The target, an OsmC family protein from a Chloroflexota bacterium (possibly one domain of it): MKEGSMANDDLVVNRVRSASTATPGRSISQVRDRQLVIDEPTHLGGPGEEVTPADAFLAGVSACGVLLVQGRARETAVRLEKIEVNLVAVRRRSDTSVFQRIDMSFQFTGPSPQQADQLVEHYKSH

The starting design, a 92-residue minibinder: SPNVGRVRMRIYNIDLNEVEGDLDADKLRELARRAEASTDPEEKARLKQQMVDMLRAAGLDEVADELSKSFGVMIGVDHGNHRMIIIILTRQ

The predicted pose of the binder on its target:
Amino acid sequence: MKEGSMANDDLVVNRVRSASTATPGRSISQVRDRQLVIDEPTHLGGPGEEVTPADAFLAGVSACGVLLVQGRARETAVRLEKIEVNLVAVRRRSDTSVFQRIDMSFQFTGPSPQQADQLVEHYKSH
Amino acid sequence: SPNVGRVRMRIYNIDLNEVEGDLDADKLRELARRAEASTDPEEKARLKQQMVDMLRAAGLDEVADELSKSFGVMIGVDHGNHRMIIIILTRQ
């Protein structure tokens, strides 16, 4: 049961359409007026030229880390000159449908070490 | 490098069916919630040690080691898939 009742305007809706192409193992995803080409790797029969589905997902995860931290720094007036997130995701070869571990390493220029800790703590809770 | 600080967020996805010992995932989640909500450093340390001890007893030594070094933790439990997600923050 959801905690409390949610109003209709309390929801964020994202719409994505993904379709096959004439190239085996290549798809195109459309979001508004933008497109992403996503390939299976060559060992799964794809061209292996564009990012894979897992790469695209993980790029979204790391980008969310960067953007949420930037937003929080602006909100709390923390000077943030640069933020970089390096992401490593680990899956078993026997089951690639489930990530076993994800490491996100945040590197900051500008904030004090305590401010940096607080920015990442904010990201973790959101 | 011009980096001032480094923080690592490590996210473990644990299959509760593959854990060798008994592990009360709901208890771990509650301990993590209490530790996050507490403003008392001694209470936070005590709760963290309880979580570390539980993880070691269940054979999850690598996770326990990472948690022991941490300054932040969050735990989620998905009973439908028998999964526990542990998010651990450490300073580099």
């Amino acid at each position: 049961m959801k905690e409390g009742s949610m109003a209709n305007d309390d929801l964020v809706v994202n719409r994505v359409r993904s379709a096959s192409t004439a190239t085996p193992g290549r798809s195109i995803s459309q979001v508004r007026d933008r497109q992403l080409v996503i390939d299976e790797p060559t060992h799964l029969g794809g061209p292996g030229e564009e990012v894979t589905p897992a790469d695209a997902f993980l790029a979204g995860v790391s980008a969310c880390g960067v953007l949420l931290v930037q937003g929080r720094a602006r909100e709390t007036a923390v000077r943030l000159e640069k933020i970089e997130v390096n992401l490593v995701a680990v899956r078993r070869r026997s089951d690639t449908s489930v990530f076993q571990r994800i490491d996100m390493s945040f590197q900051f220029t500008g904030p004090s070490p305590q401010q940096a800790d607080q920015l990442v703590e904010h990201y973790k809770s959101h | 490098s011009p980096n001032v600080g480094r923080v690592r967020m490590r996210i473990y996805n644990i299959d509760l069916n593959e854990v060798e010992g008994d592990l009360d995932a709901d208890k771990l989640r509650e301990l993590a919630r209490r530790a996050e909500a507490s403003t008392d450093p001694e209470e936070k340390a005590r709760l963290k040690q309880q979580m570390v001890d539980m993880l070691r007893a269940a054979g999850l030594d690598e996770v326990a080691d990472e948690l022991s070094k941490s300054f932040g933790v969050m735990i989620g439990v998905d009973h439908g898939n028998h999964r526990m997600i542990i998010i651990i923050l450490t300073r580099q």

The site is a target strand, Q100 to T109, and the neighboring helix, P113 to S125. The binder's first strand pairs with the target strand through backbone hydrogen bonds, while its second and third strands face the helix.

All structures here are computed, and every verdict on binding comes from a prediction about the interface, not a measurement. Each round applies one or more swaps to the best design so far.

## Round 1

Q: What does Y12W do in the binder's first strand?

A: It scores level with the start and is not kept. Tyrosine and tryptophan both rest against target R101, so the larger ring finds no new partner.

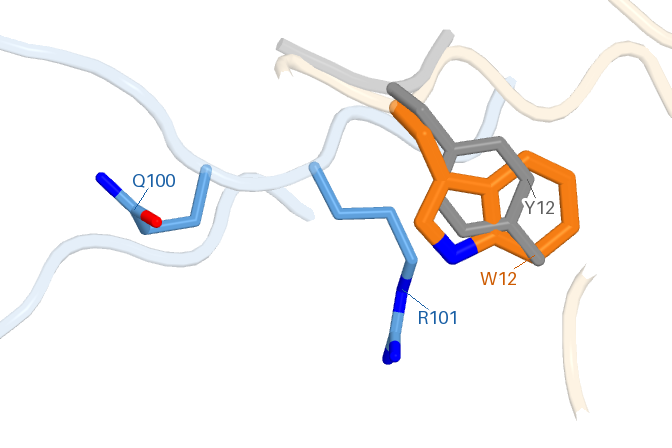
Y12W beside target Q100 and R101, with the old side chain gray, the new one orange and target residues blue. Dashes in these pictures mark polar contacts in a single prediction; only those that persist from model to model count as bonds in the text.

## Round 2

Q: How does R91N fare in the third strand?

A: It ties, so R91 stays. Arginine forms a salt bridge with target D117, whereas the neutral asparagine cannot be placed reliably. That bridge seems dispensable here.

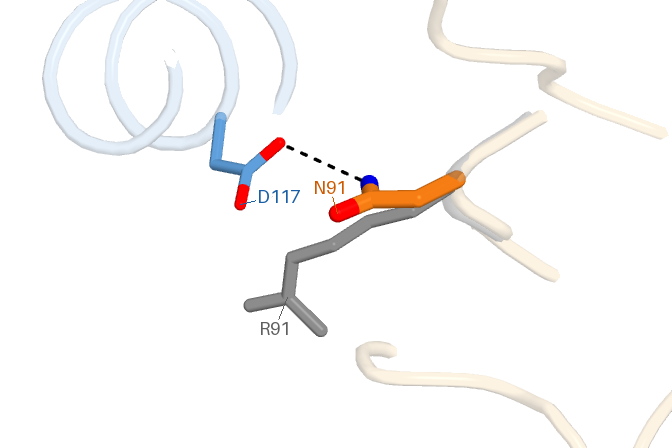
R91N with target D117.

## Round 3

Q: What follows from E36D, a shorter acid in the first helix?

A: The score holds steady, and E36 remains. Either acid sits near target E121, so shortening leaves the like charges together.

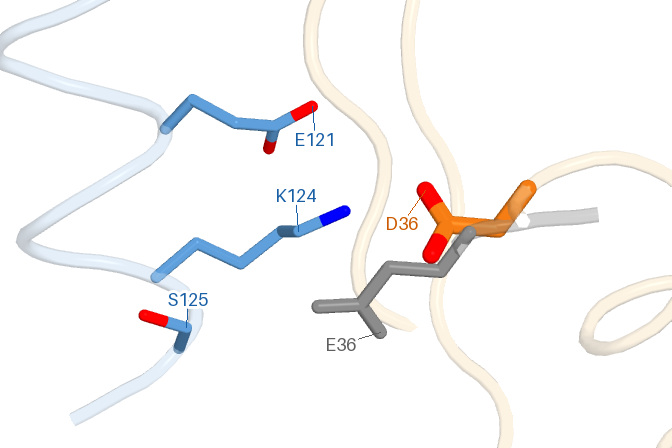
E36D with target E121, K124 and S125.

## Round 4

Q: What about a smaller ring in the first strand, Y12H?

A: The result is about even, and tyrosine stays. Histidine only grazes target Q100 and R101, where tyrosine lies against R101, suggesting that this ring contact contributes little.

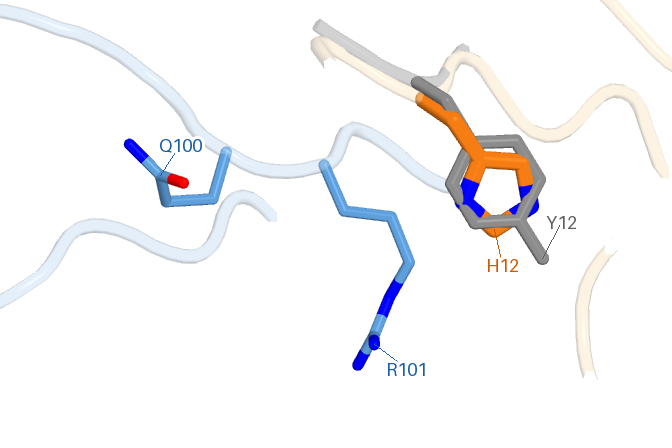
Y12H with target Q100 and R101.

## Round 5

Q: What happens when E62Q neutralizes an acid in the third helix?

A: It scores much the same and is set aside. Glutamate merely brushes target R101 at this stage, and glutamine makes no consistent contact.

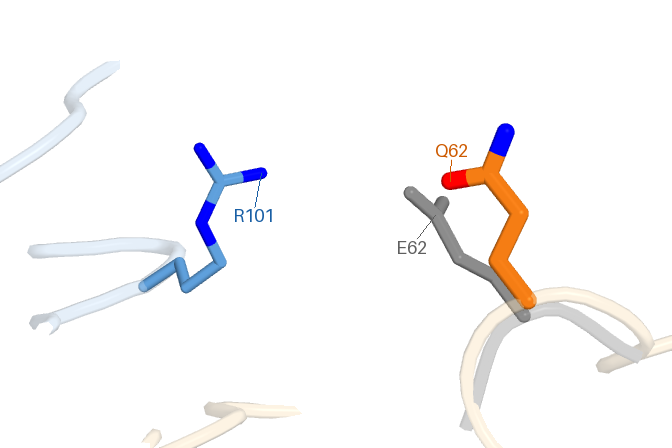
E62Q with target R101.

## Round 6

Q: How does V7I, adding one carbon in the first strand, compare?

A: It draws level, so valine remains. Both residues pair with the backbone of target F106 and touch V120. Isoleucine also reaches target A116 and D117, but extra contact need not mean a better prediction.

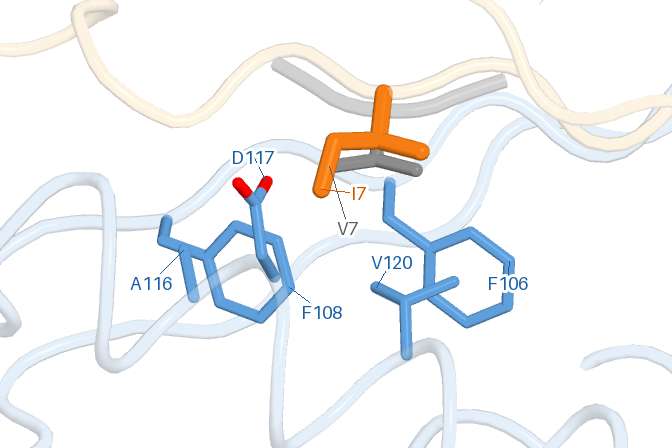
V7I with target F106, A116, D117 and V120.

## Round 7

Q: What comes of R83K in the third strand?

A: The score hardly moves, leaving the starting design in place. Arginine skims target V98 and Q100, while lysine has no lasting partner, so there was apparently little to lose.

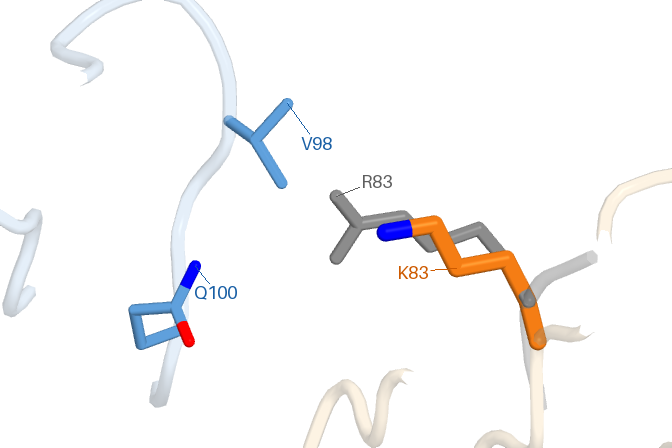
R83K with target V98 and Q100.

## Round 8

Q: Where does M74T, in the second strand, leave the design?

A: It scores above the start and is carried forward. Methionine leans against target K124, whereas threonine hydrogen-bonds to it. A short side chain with a hydroxyl plausibly suits lysine's charged tip better than a flexible, nonpolar one.

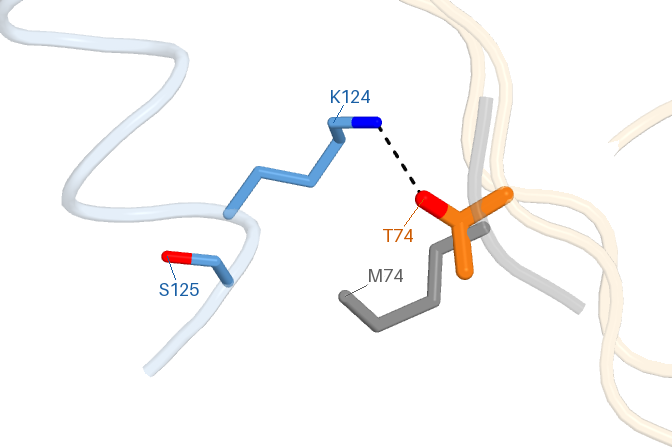
M74T with target K124 and S125.

## Round 9

Q: What is the effect of R8L in the first strand?

A: The variant scores above the best design so far and replaces it. Arginine touches target D103 without forming a salt bridge; leucine covers both D103 and S105. Binder F71 also gains contact with target E121. Leucine may simply fit this face of the strand more snugly.

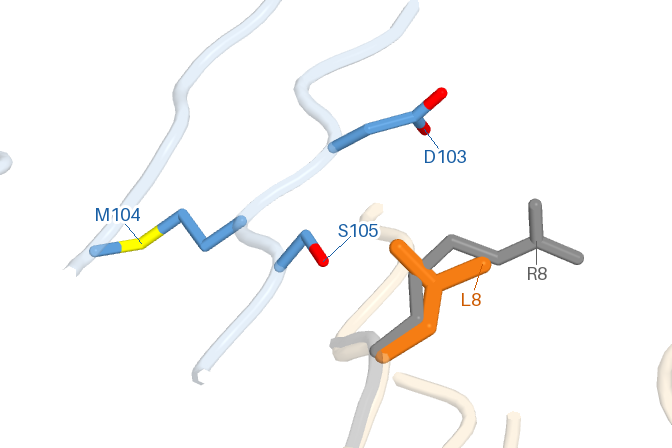
R8L with target D103, M104 and S105.

## Round 10

Q: How does R6L, two positions away, turn out?

A: It comes out even and is dropped. Leucine keeps arginine's contact with target Q107 and adds S105, while binder F71 loses touch with target E121. These changes may offset each other.

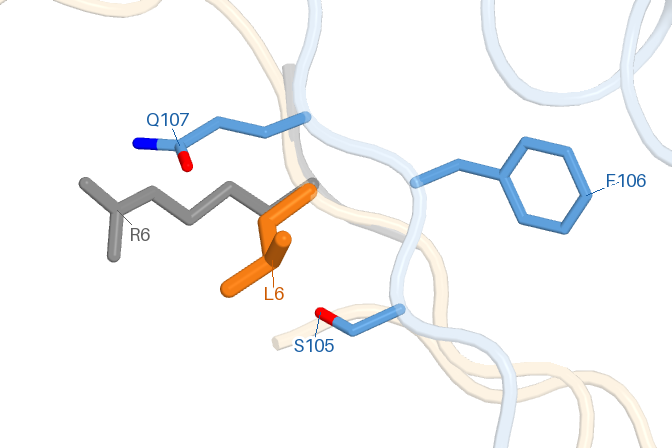
R6L with target S105, F106 and Q107.

## Round 11

Q: What do V4L, in the opening loop, and I11Q, in the first strand, do together?

A: The pair scores below the best design so far, and neither is kept. Either residue at binder position 4 only grazes target F108 and T109. Glutamine at 11 preserves the backbone bond to target I102 but loses isoleucine's packing against it.

Elsewhere, binder N13 loses packing with target Q100, and binder E36 and I87 part from target K124. Binder I88, T90 and Q92 gain contacts with target K124, E121 and D117, respectively. A polar residue beside nonpolar I102 may unsettle the interface, but neither swap is tested alone.

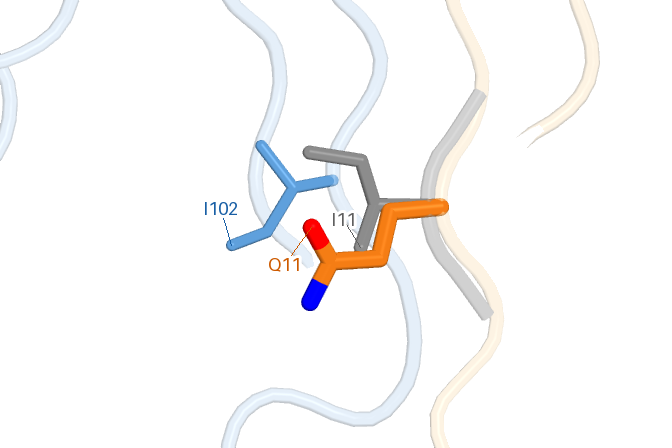
I11Q with target I102.

## Round 12

Q: What does removing a first-helix charge with E36Q bring?

A: The score is essentially unchanged, so E36 stays. Glutamate now forms a salt bridge with target K124 while sitting near like-charged E121. Glutamine trades both for a hydrogen bond to target E121, perhaps an even exchange, and binder F71 loses its contact with that residue.

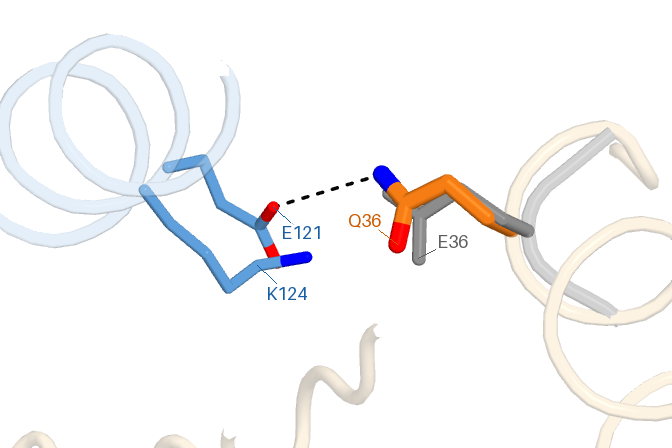
E36Q with target E121 and K124.

## Round 13

Q: How does the design respond to G5T at the start of the first strand?

A: It scores above the best design so far, and T5 is adopted. The backbone bond to target F108 persists, and threonine adds packing against target P113 and A116. Binder R6 also gains a hydrogen bond to target Q107. Threonine probably fills space that glycine leaves empty, and its branched shape favors strands.

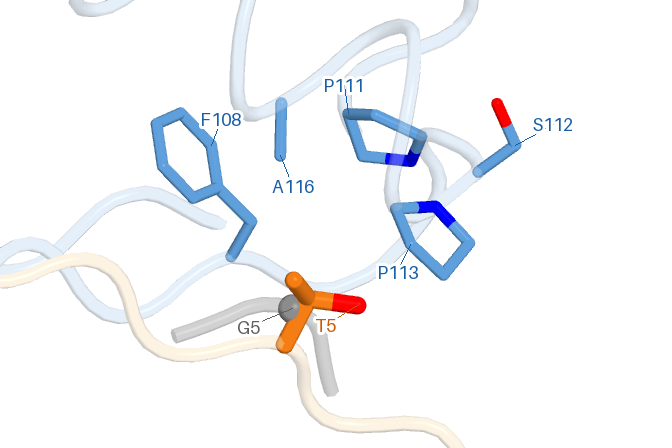
G5T with target F108, P113 and A116.

## Round 14

Q: What happens when Y12W is combined with M51I in the second helix?

A: Together they score above the best design so far, and both carry forward. Tryptophan rests on target R101 as tyrosine does, neither residue at 51 contacts the target consistently, and binder E62 loses a salt bridge it has by now formed with R101. The contacts do not explain the gain. Y12W alone ties in round 1, but on a different design, so the credit cannot be assigned.

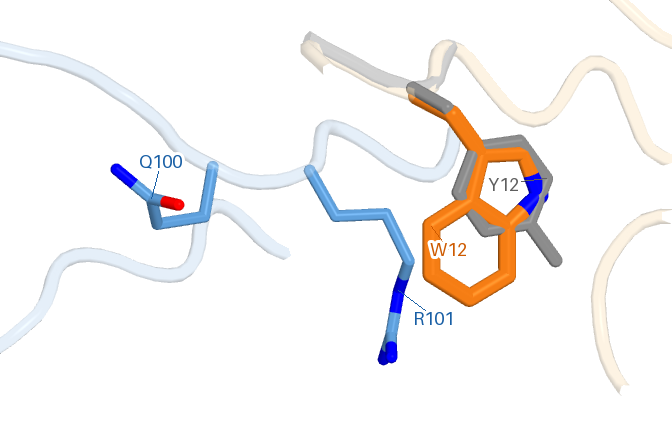
Y12W with target Q100 and R101.

## Round 15

Q: How does I87T play out in the third strand?

A: This swap scores above the best design so far and is retained. Both side chains lie against target K124, while binder I11 loses its packing with target I102. The contacts offer no clear reason, though a smaller, more polar neighbor may suit the lysine.

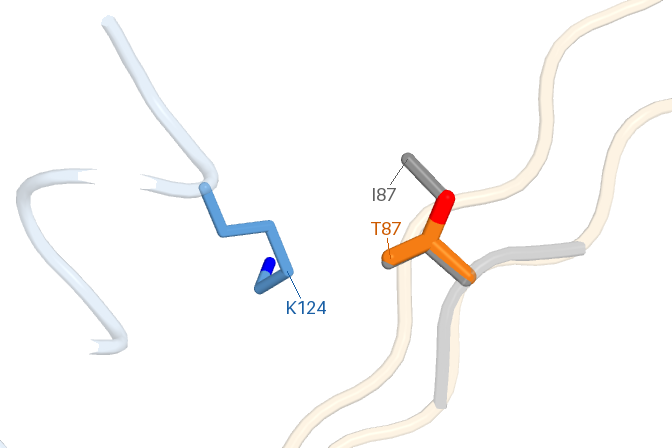
I87T with target K124.

## Round 16

Q: What about placing an acid on that same strand with L89E?

A: It scores below the best design so far, so leucine stays. Leucine packs against target V120, E121 and K124. Glutamate still touches V120 and forms a salt bridge with K124, but brings its charge close to E121.

Binder E36 loses its own bridge to target K124, and binder R91 leaves target P113. Binder M9 gains contact with target V120, and binder E18 a bridge to target R92. Repulsion and a poorer nonpolar fit probably outweigh these additions.

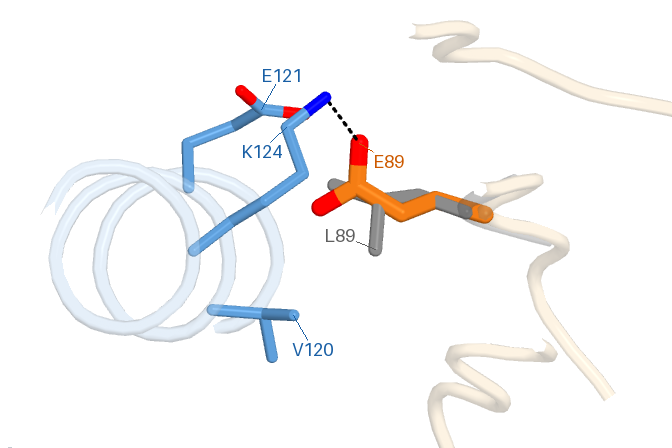
L89E with target V120, E121 and K124.

## Round 17

Q: What results from N13A at the far end of the first strand?

A: Alanine scores below the best design so far and is discarded. It keeps the backbone bond and packing with target Q100 but loses asparagine's hydrogen bond to the backbone of target F99. That bond likely secures the strand's end, and a new salt bridge from binder E18 to target R92 does not appear to compensate.

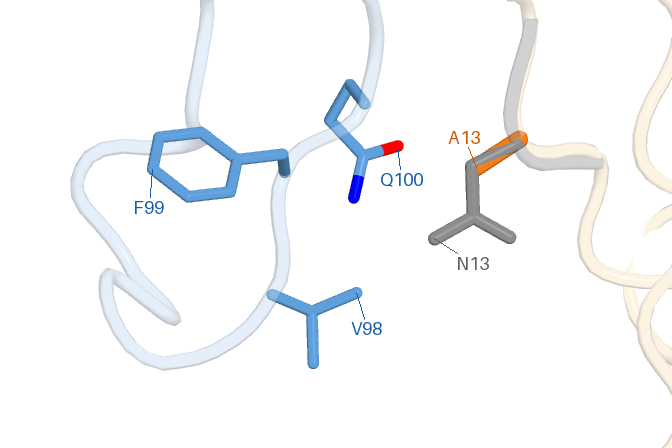
N13A with target V98, F99 and Q100.

## Round 18

Q: What does adding a hydroxyl with F71Y do in the second strand?

A: The two designs score alike, and F71 remains. Tyrosine keeps the ring contact with target D117 and adds a hydrogen bond to its backbone, while binder L8 loses contact with target S105. The new bond brings no net predicted benefit.

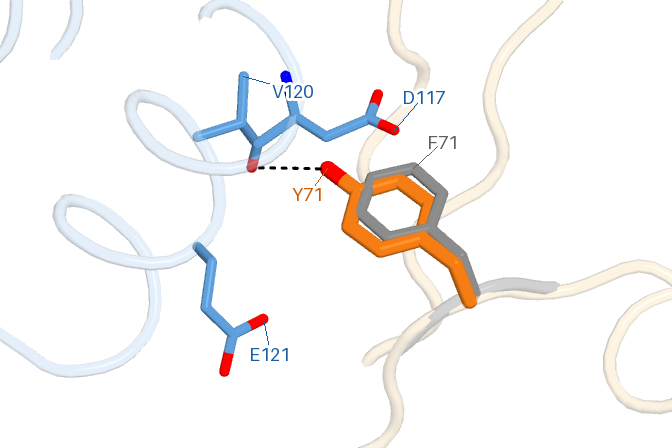
F71Y with target D117, V120 and E121.

## The resulting design

The overall best comes from round 15. It carries G5T, R8L, Y12W, M51I, M74T and I87T, scores far above the start, and has a confidently predicted interface.

Its sequence: SPNVTRVLMRIWNIDLNEVEGDLDADKLRELARRAEASTDPEEKARLKQQIVDMLRAAGLDEVADELSKSFGVTIGVDHGNHRMIITILTRQ

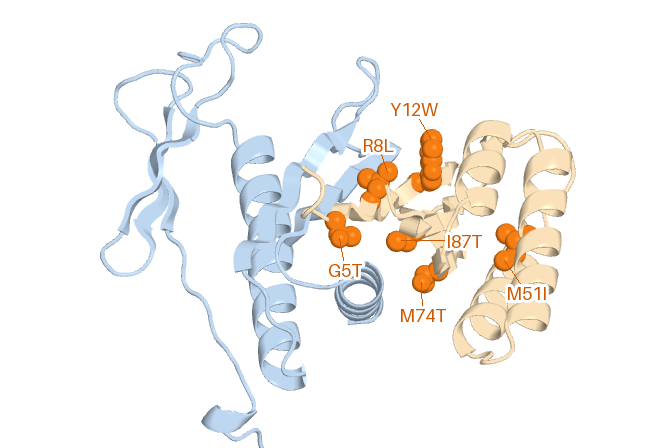
The final complex, with the target pale blue, the binder pale orange and side chains that differ from the start as orange spheres.

## What the target wants

The predictions favor a binder strand whose positions 5, 7, 9, 11 and 13 pair with the backbone of target F108, F106, M104, I102 and Q100. Along it, they prefer threonine at 5 to reach the target helix, leucine at 8 across target D103 and S105, and asparagine at 13 to bond with target F99. Nonpolar side chains at binder 7 and 9 meet the helix, and position 12 tolerates several rings. Y12W with M51I is favored, and V4L with I11Q disfavored, each as a pair.

Facing the helix, the predictions favor small, polar threonines at binder 74 and 87 around target K124, with nonpolar leucine at 89 over target V120. They argue against an acid at 89, next to target E121, and against trimming away the hydrogen-bonding side chain at binder 13.